Designing a nanobody against a Bacteroidota RING-type domain

The target is a RING-type domain-containing protein from Bacteroidota, and the sequence used may be just one domain of it. The site is an acidic surface with hydrophobic patches, spanning strands, loops and helices.

Target sequence: MSQKFVECGQHGKQEMALICTHLAHSVSGDTPLGFHEHDEGDMGRPDAWCDQCNMVLDKAETEDELDEWFTSCDHKIVCVNCWDEVKIQNINTSDE

Starting nanobody: QVQLQESGGGLVQAGGSLRLSCAASGNISGIYETGWYRQAPGKERELVASIYLDYNTKYADSVKGRFTISRDNAKNTVYLQMNSLKPEDTAVYYCAAERRRYSKSYYYYAKSESYWGQGTQVTVSS

Structure prediction before any mutation:
């Protein structure tokens, strides 16, 4: 219930964040996927998701549809340093 | 709403083994962490082990090397394999899950919610 931590192979013990599976599998050199984030301040970084997942979220209206959205994102846990790297990789020039 | 049902507790002699199960039902989308806690009479509830979506695990120092947490996604069930049990492991064992919930009220709102099982008694005799 208190602070949440994860053991990251690259960065050691860090606070954790949730990102969609598409962002989690993105790598440097690939086409950016877009980056959307929501900050409640209850984890090390905001939850984040790509443009594709955001299009599904935009259509969700009910709590059941939001739950389906969250499930469809297949969220992964990453450390806050990995989160920062993923953001840099996936902000595209039209994501203003 | 998430319901957690523990099973597998009981009485066992020191040195023995038990496997606890925690079956999740209801609206289980968004669960990102499931863990086992225990509480002995007169003591505070303490974390025993937890497992995350990415299969990262945590263990209390007192159980490392003896207990193993695992998850079966097809059954929505988390297991705690307890080996080399000691009388000090006697407690009520609770399953707990952390779920991420989104709302479109006047903001996108994401908050973690905790859910707890009713507990299962583990008694380790000498």
């Amino acid at each position: 219930m208190s602070q949440k931590f994860v053991e990251c192979g690259q960065h050691g013990k860090q606070e954790m964040a949730l990102i969609c599976t598409h962002l989690a599998h993105s790598v440097s050199g690939d086409t950016p996927l877009g980056f959307h984030e929501h900050d409640e301040g209850d984890m090390g970084r905001p939850d984040a998701w790509c443009d594709q997942c955001n299009m599904v979220l935009d259509k969700a209206e009910t709590e059941d549809e939001l739950d389906e959205w969250f499930t469809s994102c297949d969220h992964k846990i990453v450390c806050v340093n990995c989160w920062d790297e993923v953001k840099i990789q996936n902000i595209n020039t039209s994501d203003e | 709403q998430v319901q957690l049902q523990e099973s597998g507790g009981g009485l066992v002699q020191a040195g023995g083994s038990l496997r606890l199960s925690c079956a999740a039902s209801g609206n289980i989308s968004g669960i990102y962490e499931t863990g086992w806690y225990r509480q002995a009479p007169g003591k505070e509830r303490e974390l025993v082990a937890s497992i995350y979506l990415d299969y990262n695990t945590k263990y209390a120092d007192s159980v490392k090397g003896r207990f193993t947490i695992s998850r079966d996604n097809a059954k929505n069930t988390v297991y705690l394999q307890m080996n080399s049990l000691k009388p000090e492991d006697t407690a009520v064992y609770y399953c707990a899950a952390e779920r991420r919930r989104y709302s479109k009220s006047y903001y996108y709102y994401a908050k973690s919610e905790s859910y707890w099982g009713q507990g299962t008694q583990v008694t380790v005799s000498s």

Nothing here has been tested in an assay, so all structures and effects on binding are model predictions. Numbering runs sequentially along each chain and follows no antibody scheme. Edits are always to the binder, and each variant is compared with the baseline, the best design so far.

At the start, the binder's CDR1 touches target K4, M16, L18 and D67, and CDR2 meets target M16 and I77. CDR3 stretches from target H38 and D47 to the helix bearing L66, W69 and F70.

1. R100S/S112M, both in CDR3, ranks far lower. The binder's R100 lies against target L18, M43 and F70 and forms salt bridges with D42 and D47, whereas binder S112 only grazes the target. The variant cannot be placed reliably. Serine has neither arginine's reach nor its charge, a plausible cause, although the edits are not separated.

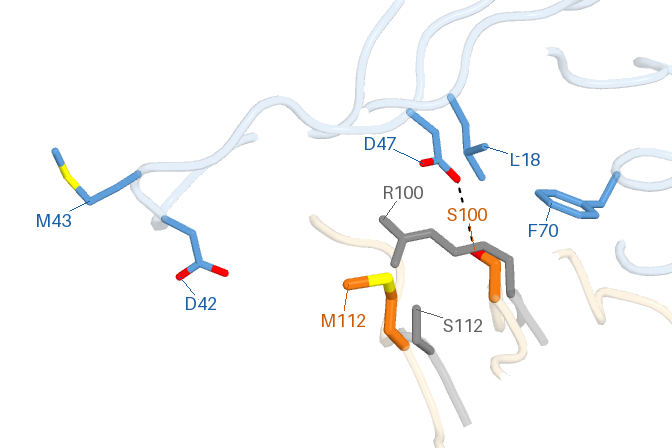
R100S/S112M near target L18, D42, M43, D47 and F70, with old side chains gray, new ones orange and target residues blue. Dashes in these pictures mark polar contacts in a single prediction; a bond that most other predictions lack is treated as absent in the text.

2. G30S/R100D/Y108N has a negative predicted effect. In CDR1, the new serine hydrogen-bonds to target D67 and touches F70. In CDR3, the aspartate puts a negative charge beside target D47, and the asparagine loses tyrosine's hold on target H38 and L57. The pose shifts, and repulsion may be part of the reason.

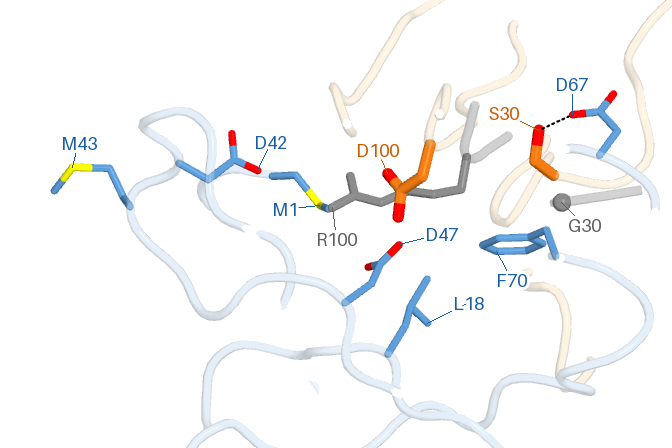
R100D and G30S with target L18, D42, M43, D47, D67 and F70.

3. S29N/D54F/R100I is predicted to be severely damaging. In the baseline, binder S29 rests on target D67, and binder D54 in CDR2 skims target I77. No dependable pose emerges. Isoleucine keeps some of R100's hydrocarbon character but cannot form its salt bridges, which may matter alongside the other edits.

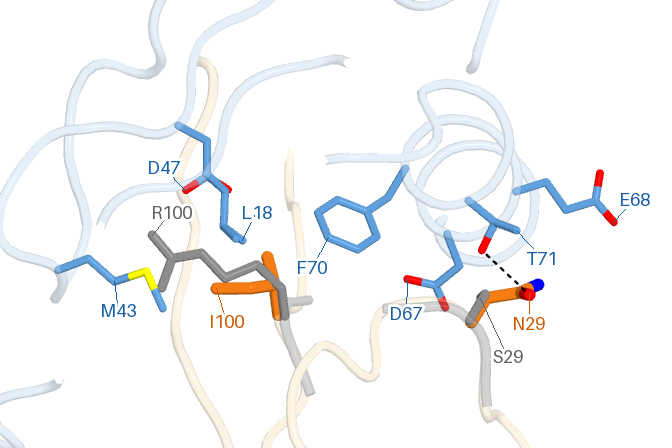
R100I and S29N beside target L18, M43, D47, D67 and F70.

4. L53N/R100H/Y102N ranks much lower. The binder's Y102 nestles among target W49, L66, W69 and F70 and hydrogen-bonds to D47, a setting that suits an aromatic ring with a polar tip. Asparagine is probably too small to fill it. R100 and the lightly touching L53 go too, and without a trustworthy pose the cost cannot be divided.

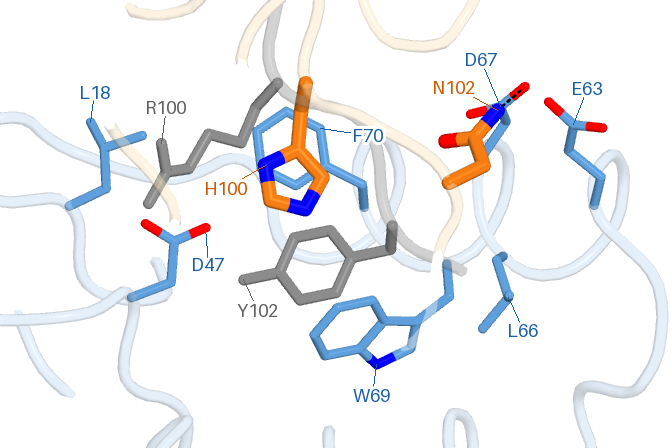
Y102N and R100H among target L18, D47, L66, W69 and F70.

5. For R100M/S112A, the predicted effect is strongly negative. The binding position again becomes uncertain. Methionine is long and flexible like arginine, and alanine is a small change at a marginal contact. This suggests that length alone cannot replace R100's polar, charged end beside target D42 and D47.

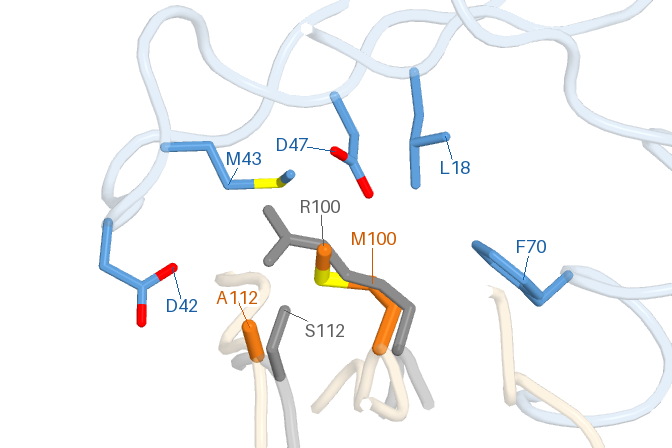
R100M/S112A next to target L18, D42, M43, D47 and F70.

6. K111E/S114N ranks higher and becomes the baseline. The binder's K111 only brushes target D42, and glutamate makes no lasting contact, while the new asparagine just reaches target M1. Elsewhere, binder L53 settles against target H75, and binder D54 meets target K76 and hydrogen-bonds to the I77 backbone. Binder R100 loses its bridge to target D42. Closer CDR2 contact may help, but the edited residues' own contacts do not explain the gain.

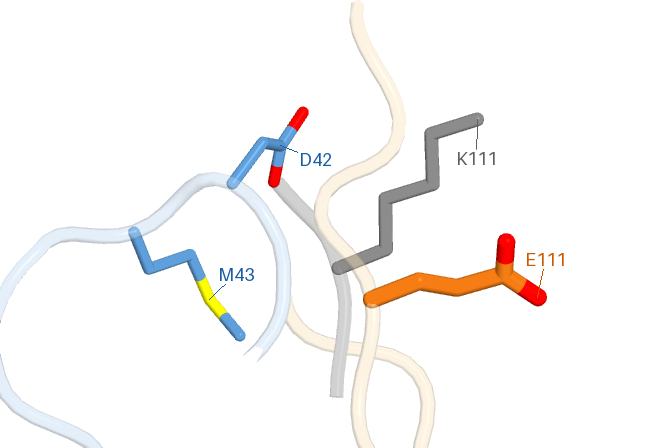
K111E alongside target D42 and M43.

7. Y52R/L53S/R99K ranks far below the new baseline. There, binder Y52 covers target M16 and I77, binder L53 touches target F70 and H75, and binder R99 pairs with target D67. The variant has no reliable pose. Lysine preserves the charge at 99, so putting charged and polar groups against hydrophobic surface in CDR2 is the likelier problem.

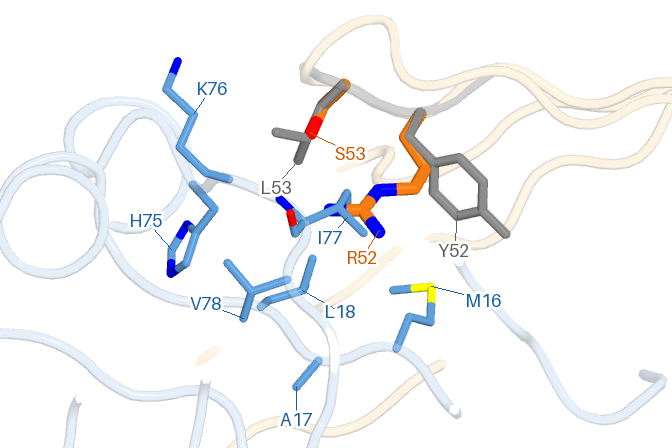
L53S and Y52R laid onto the earlier design's pose, near target M16, L18, H75 and I77.

8. Y52F/S112T is predicted to be tolerated, ranking about level, and the baseline stays. Phenylalanine covers target M16 and I77 just as tyrosine does, and neither residue at binder position 112 holds a contact. In this setting the ring appears to matter more than its hydroxyl.

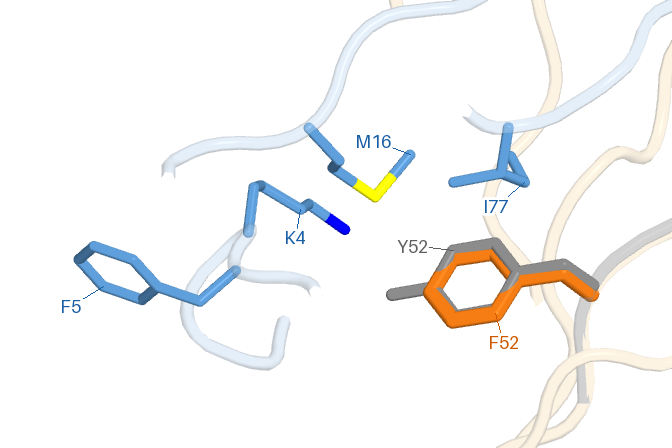
Y52F with target K4, F5, M16 and I77.

9. G30E/E98A is predicted to be damaging. The new glutamate in CDR1 reaches target F70 but also presses against the like-charged D67. In CDR3, alanine gives up E98's salt bridge to target K4. Both electrostatic changes look unfavorable, and binder Y102 also loses touch with target W49.

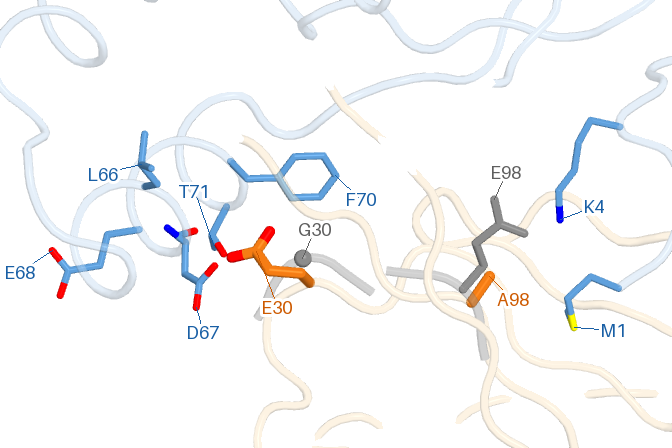
G30E/E98A shown with target M1, K4, D67 and F70.

10. The predicted effect of R100Y/Y108S/E111T is strongly negative. In the baseline, binder R100 pairs with target D47, binder Y108 leans on target W49 and L57, and binder E111 has no stable partner. The variant's placement is unresolved. Losing both a salt bridge and a large contacting side chain could account for that.

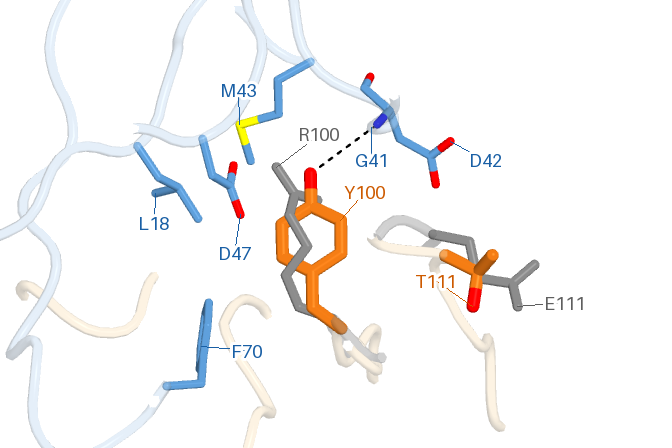
R100Y and E111T near target L18, D42, M43, D47 and F70.

11. R101S/S103W/Y108I is predicted to be advantageous, and all three CDR3 edits are carried forward. Serine drops R101's salt bridge to target E63, and tryptophan, like the serine it replaces, only grazes target L66. Isoleucine trades tyrosine's contacts with target W49, L57 and D58 for H38, and its backbone now hydrogen-bonds to target E40 as well as D39. Isoleucine favors an extended backbone, which may help this pairing, though its contribution is not isolated.

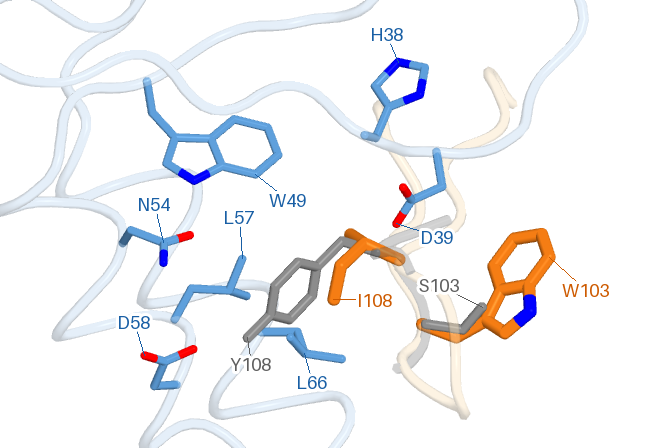
Y108I and S103W with target H38, D39, W49, L57, D58 and L66.

12. E98W/R100Y ranks much lower. Tyrosine still touches target L18, M43 and D47, but loses the F70 contact and the salt bridge to D47. Tryptophan hardly reaches target K4, which E98 had paired with, and binder Y102 comes away from target D47 and W49. Aromatic bulk seems a poor substitute for these charge pairs.

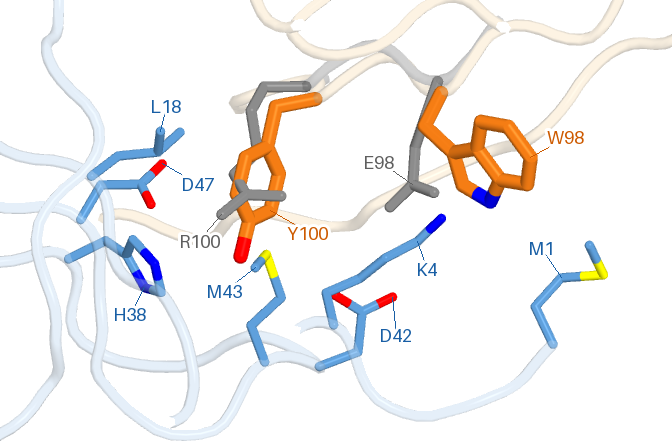
R100Y and E98W beside target K4, L18, M43 and D47.

13. E33V/L53D/D54W is predicted to be highly damaging. The edits remove binder E33's salt bridge to target K4, put a charge where leucine meets target F70 and H75, and replace the small aspartate bonded to the target's I77 backbone with a large ring. No credible pose results, and any of these changes could contribute.

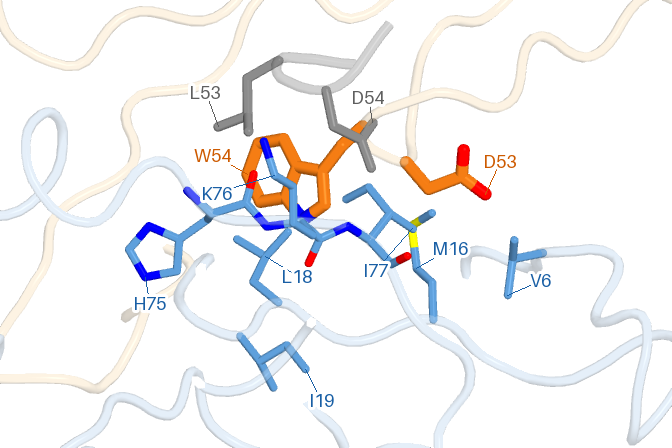
D54W and L53D overlaid on the earlier design's pose, with target M16, L18, H75, K76 and I77.

14. With L53I/K58L the predicted effect is positive, and both edits join the baseline. Isoleucine keeps the contact with target H75 but leaves F70. Leucine exchanges lysine's hydrogen bond to the target's F5 backbone for nonpolar contact with that residue. Binder Y52 now supplies a hydrogen bond to that backbone, and binder Y102 regains target L66. CDR2 may fit the target's strands better, though the credit belongs to the pair.

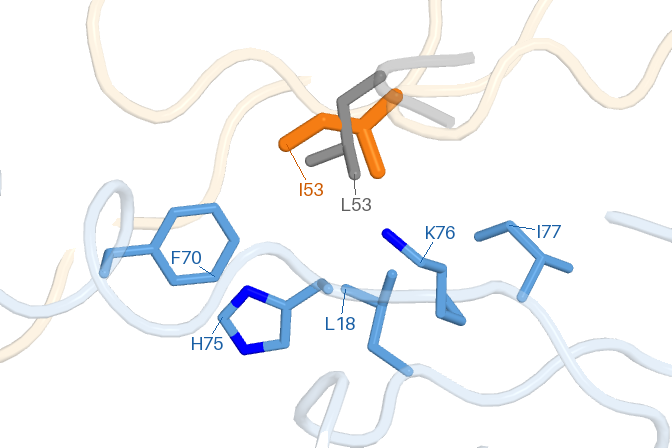
L53I among target L18, F70, H75, K76 and I77.

15. S29F/D54V/E98V ranks far lower. A bulky ring replaces the binder's serine beside target D67, while valines replace the acidic side chains that meet target I77 and K4. The complex cannot be modelled with confidence. Stripping polar partners from these positions is a reasonable explanation.

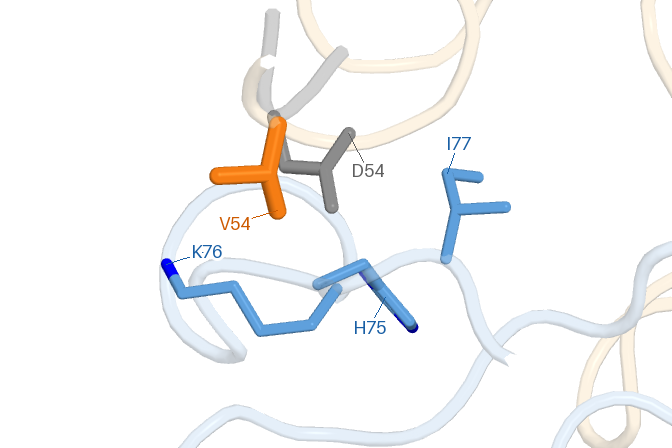
D54V superimposed on the earlier design's pose, beside target H75, K76 and I77.

16. Y52D/I53Q has a large negative predicted effect. Tyrosine spans target K4, F5, M16 and I77, but aspartate reaches only I77. Glutamine hydrogen-bonds to the target's H75 backbone, and binder D54 gains a salt bridge to target K76, while binder L58 leaves target F5. The new polar contacts apparently cannot repay the lost hydrophobic coverage.

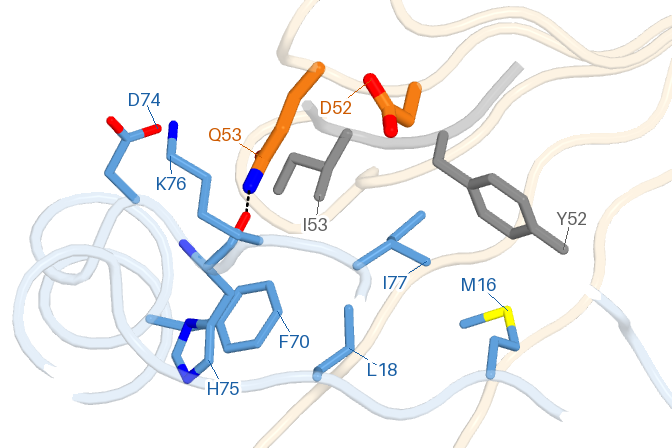
Y52D/I53Q with target M16, L18, H75, K76 and I77.

17. S29D/G30V ranks lower. Residue 29 leaves target D67, and its backbone hydrogen-bonds to target T71, while valine fills in against D67 and F70. Binder Y32 loses target M16, and binder Y52 loses its bond to the target's F5 backbone. The added bulk or charge may displace CDR1 and disturb its neighbors.

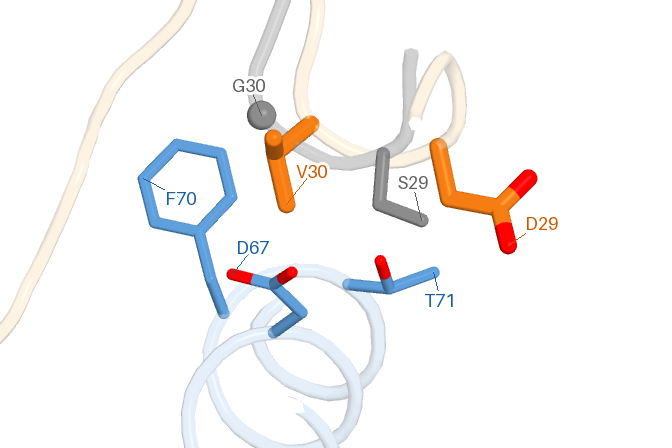
G30V and S29D next to target D67, F70 and T71.

18. G30L/Y32L/I108P is predicted to be damaging. Leucine at 30 touches target D67 and F70, but leucine at 32 leaves target L18 and scarcely reaches M16. Proline, which lacks a backbone NH, keeps a bond to target D39 but loses the pairing with E40. The salt bridges from binder E33 to target K4 and binder R99 to target D67 also disappear, so there are several possible causes.

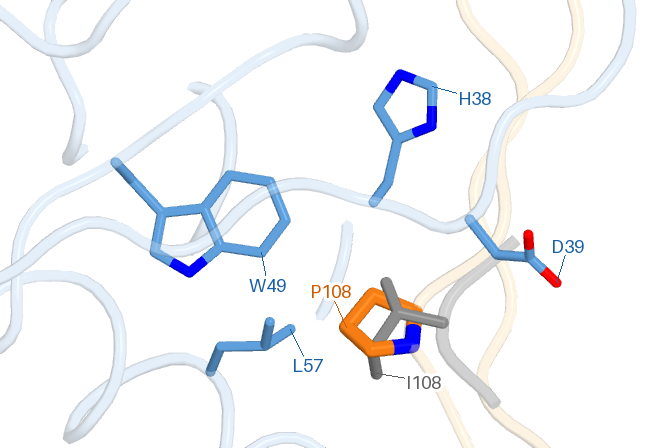
I108P with target H38, D39, W49 and L57.

The best design overall is variant 14, which carries L53I/K58L/R101S/S103W/Y108I/K111E/S114N. It ranks far higher than the start, and its interface is predicted with confidence.

Final sequence: QVQLQESGGGLVQAGGSLRLSCAASGNISGIYETGWYRQAPGKERELVASIYIDYNTLYADSVKGRFTISRDNAKNTVYLQMNSLKPEDTAVYYCAAERRSYWKSYYIYAESENYWGQGTQVTVSS

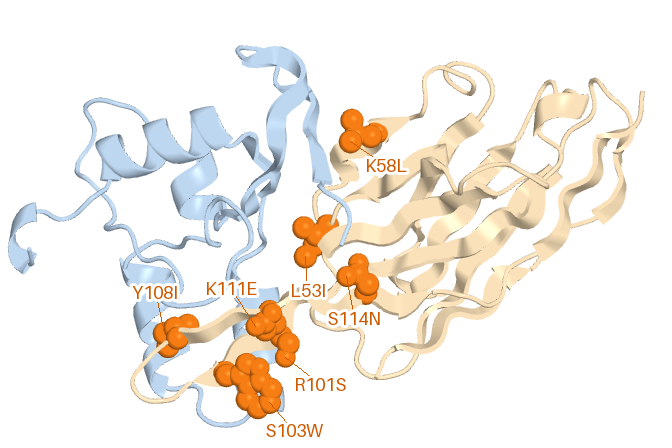
The whole final complex, with the target pale blue, the binder pale orange and side chains that differ from the start as orange spheres.

What does this target want from a binder? Because every variant combines edits, the preferences at individual positions are inferences. In CDR3, the predictions favor arginine at 100, pairing with target D47 while lying across L18, M43 and F70, and tyrosine at 102, set among target W49, L66, W69 and F70. They favor isoleucine at 108, in a stretch whose backbone pairs with target D39 and E40. Binder K104, never edited, bonds to the target backbone at L57, D58 and A60.

Along the target's strands, the predictions favor aromatic rings at binder 32 and 52, hydrophobic side chains at 53 and 58, and aspartate at 54. The preferred charge pairs are binder E33 and E98 with target K4, and binder R99 with target D67, while the bridge from binder R101 appears dispensable.

The predictions argue against replacing R100, putting polar or charged residues in place of the ring at 52 or the hydrophobe at 53, and using proline at 108. They also favor keeping binder 29 and 30 small and uncharged beside target D67, since every variant that enlarges either ranks lower, even when it gains contacts.